# Designing a minibinder against RuvC

The target is the Holliday junction resolvase RuvC from a Gemmatimonadaceae bacterium.

Target sequence: MMRVAGIDYSSRYIDLVTVPYEGVGAPVWHRFPLTGKDAFDRTRSVADALPGRTSALYEDLIALGIEHPAGKHGTGALMRIQGAILARLPARLLVEPLPPSKWRQLVGLKGNATKAEVAASAVVTYGSYVAQTKWPQDACDAYCIALATRTLISREQAA

Starting binder sequence: DERTQKTYLMQFNIAKEELELAKDNIKQNGDKWPPEEYKAVMKYFGILQKRYAEARRKYRASQ

Folding the sequences together gives this model.
């Protein structure tokens, strides 16, 4: 079954959520902890934390959206982690960089929607599949990025 | 434009099902959410309603 994914990341975790492409169904959330004493070690830990490009994790994915920090929020440390993530992904995979305002708008929120508004949008939509367990904020963000990717890709196929 | 019509049908079905699932979730769990969370959920439910209406309009126009 074809799926799309969304990735959000920080200095401590990579969150990856997959959703069906052609319908509505249960999301799948993966969290990969980063390790290390400093930013360099944590960046290097991506190769150990995130499965490589031949992994079954990517097998059903047709596209993946990854958060792309805008302006001053694109720090060197976060961009190094993003680069390390990109290097793990299969070359065949369509990867869309999605700034925070863009993926918010793709799911119907305002571009400046708050963290609480994002979390609420995620909870009300995934809550039918995930037995009232609240996902951490970054997982909610990754879920919304996955939904945004589905919207973006389906629009491009219609054009 | 069979490809475009198929895509609009897919988008319409997704928007419809997402709205119905959200409605059911709010019905079953709405009284369990803190007031500020409930307010944000209901705001997004309105967004889902608008997205459903637009997806329906695009699909019907493509027939």
């Amino acid at each position: 079954m074809m799926r799309v994914a969304g990735i959000d990341y920080s200095s401590r975790y990579i969150d990856l959520v997959t959703v069906p492409y052609e319908g509505v169904g249960a999301p799948v959330w993966h969290r990969f902890p980063l390790t290390g004493k400093d930013a360099f070690d944590r960046t290097r830990s991506v190769a150990d934390a995130l499965p490589g490009r031949t992994s079954a994790l990517y097998e059903d994915l047709i596209a993946l959206g990854i958060e792309h920090p805008a302006g001053k929020h694109g720090t060197g440390a976060l961009m190094r982690i993003q680069g390390a993530i990109l290097a793990r992904l299969p070359a065949r995979l369509l990867v869309e960089p999605l700034p925070p305002s863009k993926w918010r708008q793709l799911v119907g929120l305002k571009g400046n929607a708050t963290k609480a508004e994002v979390a609420a949008s995620a909870v009300v939509t995934y809550g039918s599949y995930v037995a009232q367990t609240k996902w951490p904020q970054d997982a909610c963000d990754a879920y919304c990025i996955a939904l945004a990717t589905r919207t973006l890709i389906s629009r491009e196929q219609a054009a | 434009d069979e490809r475009t019509q198929k895509t609009y049908l897919m988008q319409f079905n997704i928007a419809k099902e997402e709205l119905e699932l959200a409605k059911d979730n709010i019905k079953q769990n709405g009284d369990k959410w803190p007031p500020e969370e409930y307010k944000a959920v209901m705001k997004y439910f309105g967004i889902l309603q608008k997205r459903y209406a637009e997806a329906r309009r695009k699909y019907r126009a493509s027939q």

All structures and binding changes described here are computed predictions, not experimental observations.

## Polar contacts along the binder's helices

What does p.Thr7Ile + p.Gln11Glu do to the starting binder, the initial template? The pair is predicted to weaken binding, so the template stays. Ile7 keeps threonine's contacts with target Ser154 and Ala158 and adds Gln157. Glu11 still hydrogen-bonds to target Ser154 but no longer rests against it. That loss, or the new charge, may outweigh the added contact.

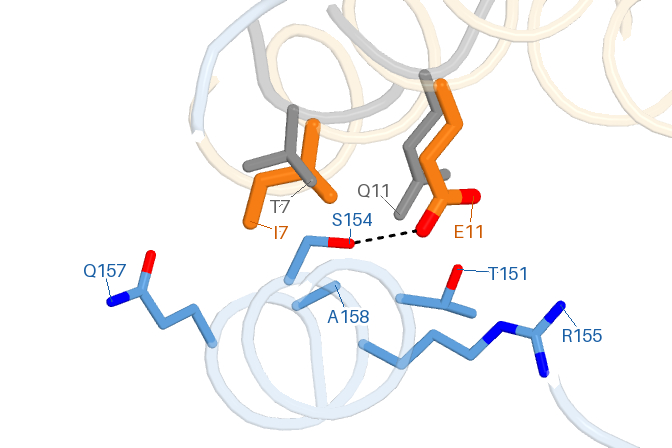
Close-up of p.Thr7Ile + p.Gln11Glu near target Ser154, Gln157 and Ala158, with old side chains gray, new ones orange and target residues blue. These views use one predicted model apiece and draw its polar contacts as dashes; the text goes by what most predictions agree on, which may be fewer bonds.

How does p.Tyr44Gln fare in helix 2? Predicted affinity falls, and Tyr44 stays. The tyrosine hydrogen-bonds to the backbone of target Val107 and lies against Leu109, Ser121 and Val124. Glutamine picks up target Ala120 but loses Val107 and Leu109, while helix 1 contacts shift. The long aromatic side chain probably spans a distance that glutamine cannot.

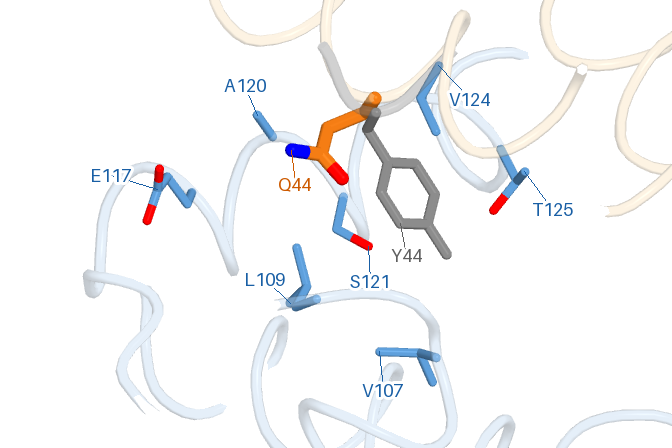
The mutation p.Tyr44Gln among target Val107, Leu109, Ser121 and Val124.

What happens with p.Asn25Val in helix 1? It brings a predicted gain and becomes the template. Asparagine hydrogen-bonds to the backbone of target Val123 and Val124 and touches Gly127. Valine gives up those bonds and nestles against target Val124, Gly127 and Ser128. A compact nonpolar group may suit this patch because it costs less to remove from water.

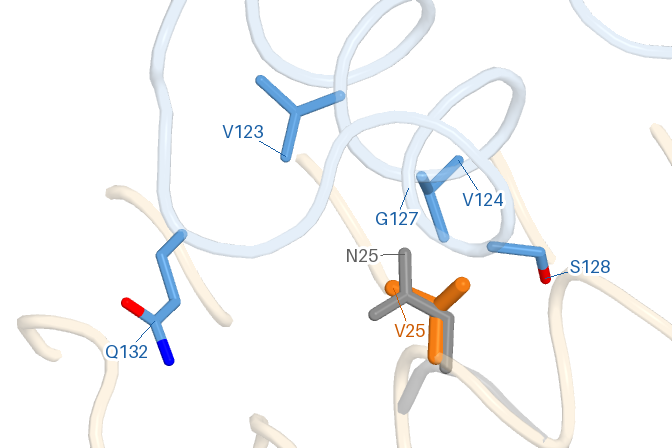
The mutation p.Asn25Val beside target Val123, Val124, Gly127 and Ser128.

What does p.Thr4Val + p.Thr7Ile do near the binder's N-terminus? This variant is predicted to strengthen binding, and both mutations join the template. Position 4 only grazes target Ala158 either way. Thr7 meets just Ala158 in this background, whereas Ile7 also reaches target Ser154 and Gln157. That broader packing is a plausible cause, though neither mutation is tested alone.

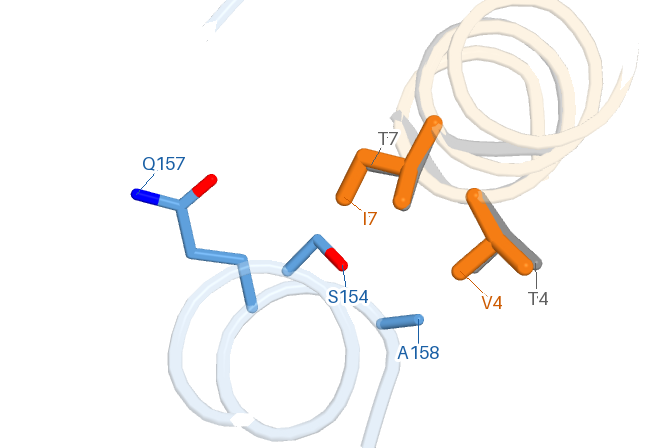
The pair p.Thr4Val + p.Thr7Ile with target Ser154, Gln157 and Ala158.

## Helix 2 and its surroundings

Does p.Ala40Phe make a difference? Predicted affinity hardly moves, and the template keeps Ala40. Alanine brushes target Ala120, while phenylalanine lies against Ala116 and Glu117, and binder Ile14 gains contact with target Glu22. Extra contact evidently need not improve the prediction.

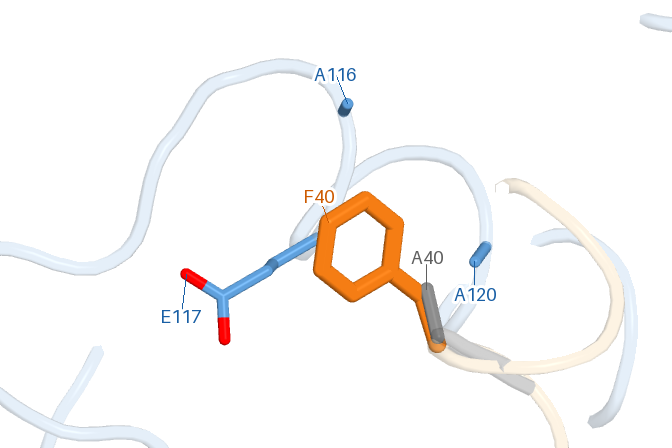
The mutation p.Ala40Phe beside target Ala116, Glu117 and Ala120.

How does the binder respond to p.Ile47Thr + p.Arg51Gln? The pair is predicted to be harmless but is not adopted. Thr47 keeps target Gly108 and loses Leu109. Gln51 preserves the hydrogen bond to the backbone of target Val107, without arginine's packing there or its bond to Thr151. The lost contacts appear dispensable here.

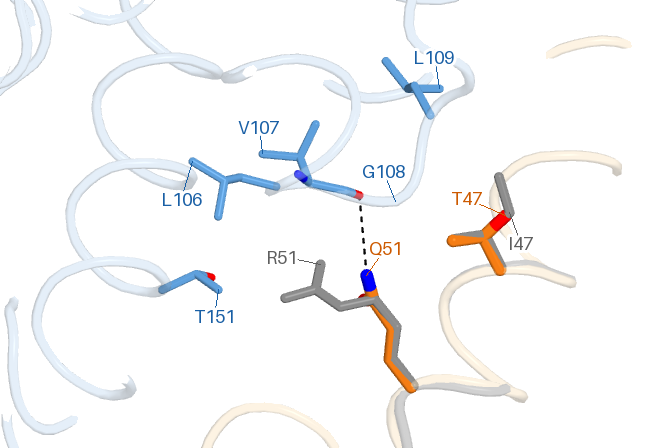
The pair p.Ile47Thr + p.Arg51Gln near target Val107, Gly108, Leu109 and Thr151.

What follows from p.Val4Ala + p.Val41Leu? A large predicted loss results, and the template stands. Position 4 still skims target Ala158, and Leu41 meets target Ala120 and Val124 as valine does. Binder Ala22 gains contact with target Val124, while binder Arg51 loses its bond to Thr151. These changes do not explain so large a drop, though leucine's bulk may disturb how the helices sit.

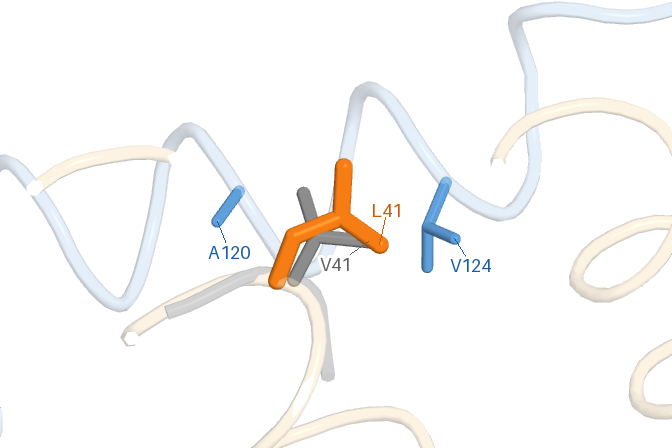
The mutation p.Val41Leu against target Ala120 and Val124.

And p.Asn29His + p.Ala40Phe? Together they are expected neither to help nor to hurt, and neither is kept. His29 reaches target Gln132, where asparagine has no lasting contact, and Phe40 again covers target Ala116 and Glu117. These largely polar surroundings may offer rings little reward.

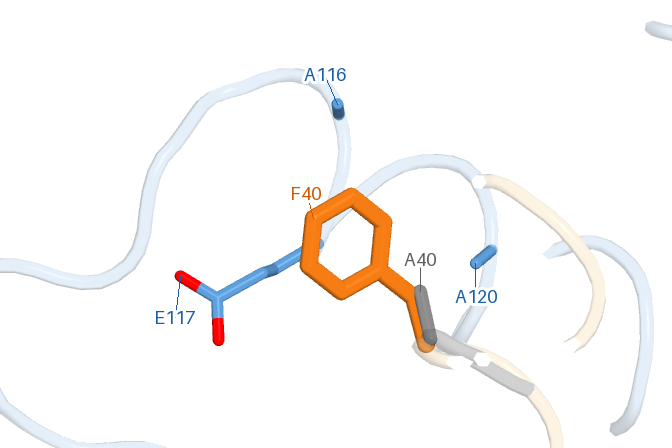
The mutation p.Ala40Phe with target Ala116, Glu117 and Ala120.

## The middle of the interface

What is the effect of p.Ile14Asp + p.Leu21Glu? Predicted affinity falls sharply, and the variant is dropped. In the template, Ile14 lies against target Gly23, Val24 and Arg150, and Leu21 against Ser128 and Tyr129. The variant cannot be placed reliably on the target, so its contacts are unknown. Burying carboxylates in place of hydrocarbon is probably costly, but either mutation could be responsible.

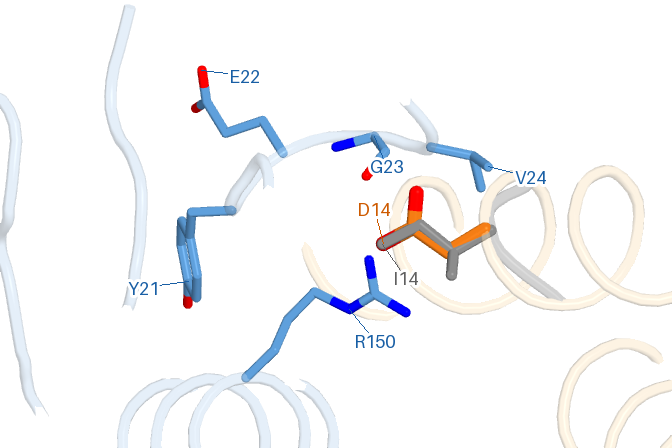
The mutation p.Ile14Asp, laid onto the template's pose, near target Gly23, Val24 and Arg150.

How does p.Ala22Leu + p.Val41Met turn out? It is predicted to be very harmful and is set aside. Template Ala22 lightly touches target Val124, and Val41 sits against Ala120 and Val124. No trustworthy bound arrangement emerges for the variant. Enlarging both side chains around the same target valine may overcrowd it.

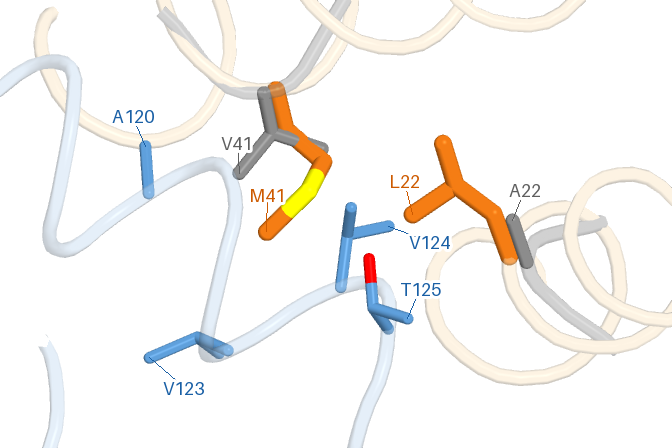
The pair p.Ala22Leu + p.Val41Met, laid onto the template's pose, near target Ala120 and Val124.

What does p.Val25Lys do? It is expected to hurt badly, so Val25 remains. Lysine touches target Gly127 and hydrogen-bonds to its backbone but abandons Val124 and Ser128. Binder Trp33 also loses target Val123. The new bond seems a poor exchange for close nonpolar packing.

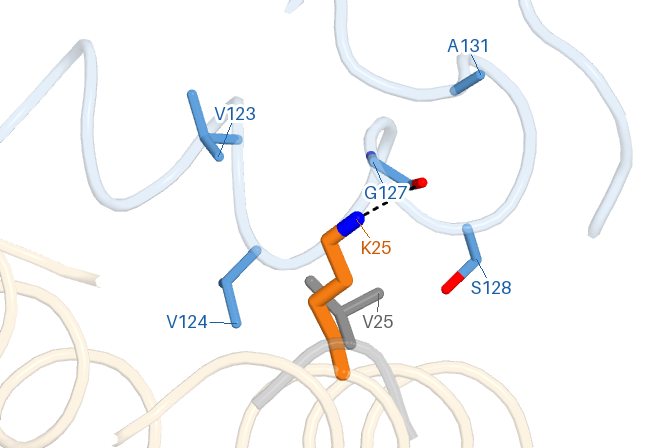
The mutation p.Val25Lys beside target Val123, Val124, Gly127 and Ser128.

Does p.Ile47Val change the picture? Predicted binding stays about level, and the template retains Ile47. The shorter valine holds target Gly108 but lets go of Leu109, just as threonine does. This again suggests that reaching Leu109 from here matters little.

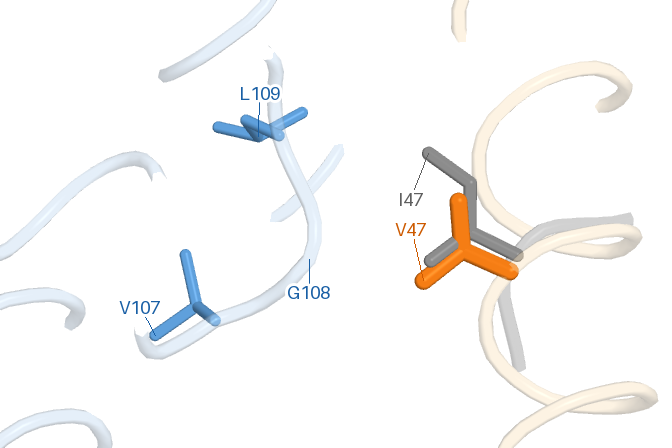
The mutation p.Ile47Val near target Val107, Gly108 and Leu109.

What about p.Val25Ile? This is a predicted loss and is not carried forward. Isoleucine keeps target Gly127 and Ser128 but loses Val124. Both side chains are nonpolar and beta-branched, so the extra carbon probably spoils the fit.

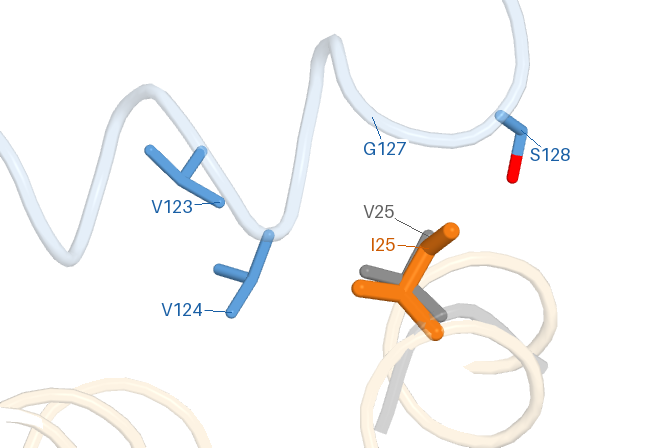
The mutation p.Val25Ile against target Val124, Gly127 and Ser128.

## Helix 1 and the connecting loop

How does p.Arg3Asn + p.Leu21Gln compare with the template? It is predicted to be harmless, and the template is unchanged. Asn3 loses arginine's hydrogen bond to the backbone of target Gln157. Gln21 still lies along target Ser128 and Tyr129, trading a backbone hydrogen bond to Ser128 for a bond to Tyr129. Position 21 apparently accepts a neutral polar group.

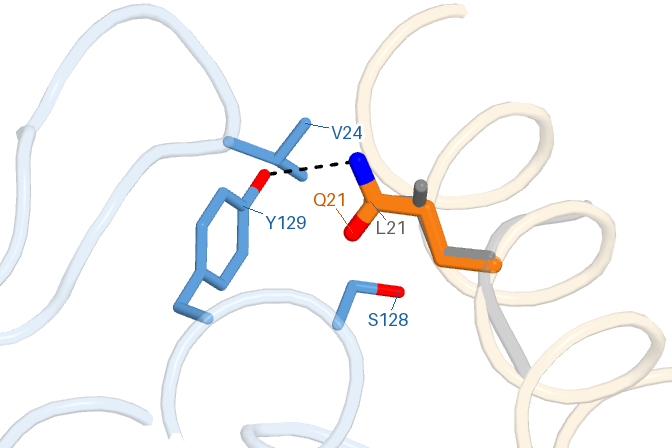
The mutation p.Leu21Gln near target Val24, Ser128 and Tyr129.

What comes of p.Pro34Ser in the binder's loop? Predicted affinity is essentially unchanged, and Pro34 stays. Neither residue makes lasting contact with the target, and any flexibility that serine adds seems unimportant.

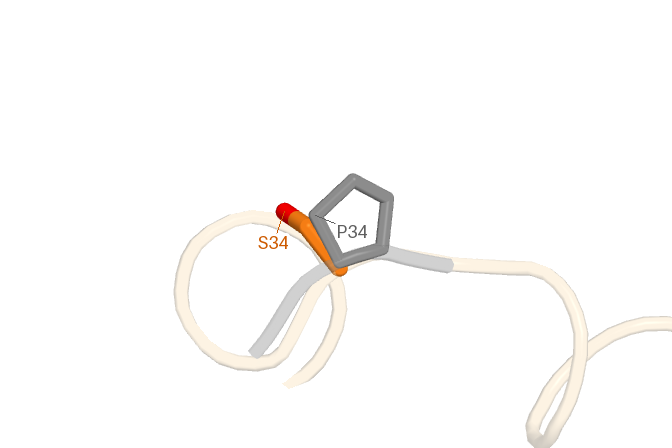
The mutation p.Pro34Ser, with no target residue near enough to draw.

Where does p.Val25Trp + p.Lys43His lead? The pair is predicted to weaken binding and is discarded. Trp25 gains target Val123 but loses Ser128, and His43 forfeits lysine's salt bridge with target Glu117. Binder Gln11 also loses its packing against target Ser154, and binder Arg51 its bond to Thr151. The bulky ring, the missing charge or both could be responsible.

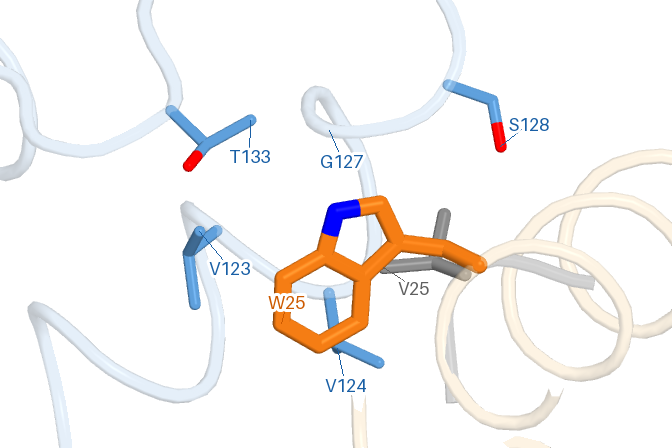
The mutation p.Val25Trp among target Val123, Val124, Gly127 and Ser128.

What does p.Val25Phe + p.Lys43Tyr give? Predicted affinity falls here too, leaving the template in place. Phe25 adds target Val123 and Thr133 but leaves Ser128. Tyr43 replaces the salt bridge with a glancing touch on target Lys110. Binder Trp33 loses target Val123, and binder Arg51 its bond to the Val107 backbone. Again, the effects of bulk and charge cannot be separated.

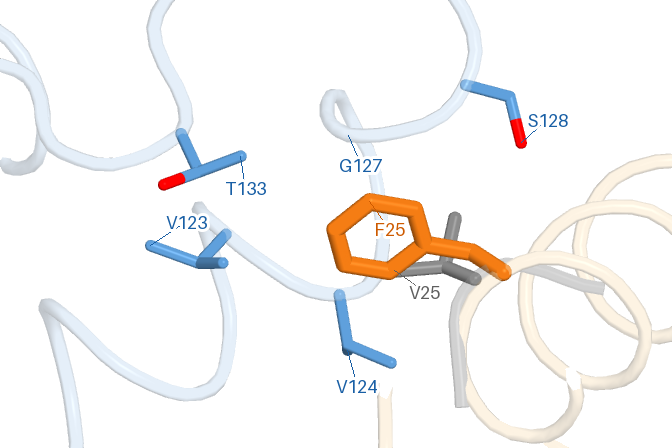
The mutation p.Val25Phe among target Val123, Val124, Gly127 and Thr133.

How does p.Leu21Tyr fare? It is predicted to be neutral, so Leu21 stays. Tyrosine preserves the contacts with target Ser128 and Tyr129, including the backbone hydrogen bond, and also reaches Val24. The site seems to have room for a ring without needing one.

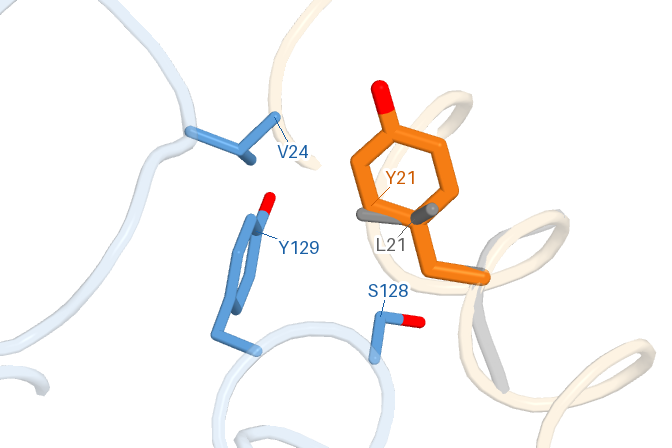
The mutation p.Leu21Tyr near target Val24, Ser128 and Tyr129.

## The whole interface

The best design carries p.Thr4Val + p.Thr7Ile + p.Asn25Val. It shows a large predicted gain over the start, and its interface is modelled with confidence.

Final binder sequence: DERVQKIYLMQFNIAKEELELAKDVIKQNGDKWPPEEYKAVMKYFGILQKRYAEARRKYRASQ

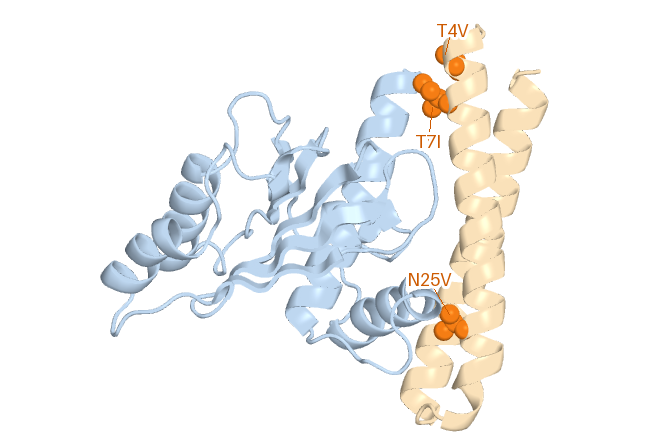
The final complex, with the target pale blue, the binder pale orange and side chains that differ from the start as orange spheres.

The predictions favor nonpolar side chains of closely matched size. The clearest case is binder position 25, where valine against target Val124, Gly127 and Ser128 outperforms asparagine, lysine and isoleucine. Tyr44, reaching from the target's Val107 backbone to Ser121, is preferred over glutamine. Val4 and Ile7 are favored together, with Ile7 lying along the target's C-terminal helix.

Paired mutations give less certain support for keeping binder Ile14 nonpolar, Ala22 and Val41 small, Gln11 uncharged and Lys43 opposite target Glu117. Binder position 21 accepts leucine, glutamine or tyrosine, and the changes tried at 3, 29, 34, 40, 47 and 51 make little predicted difference.

The predictions argue against acids at 14 and 21 together, added bulk around target Val124, and aromatic replacements at 25 and 43 together. On this surface they reward a snug fit more than additional contact.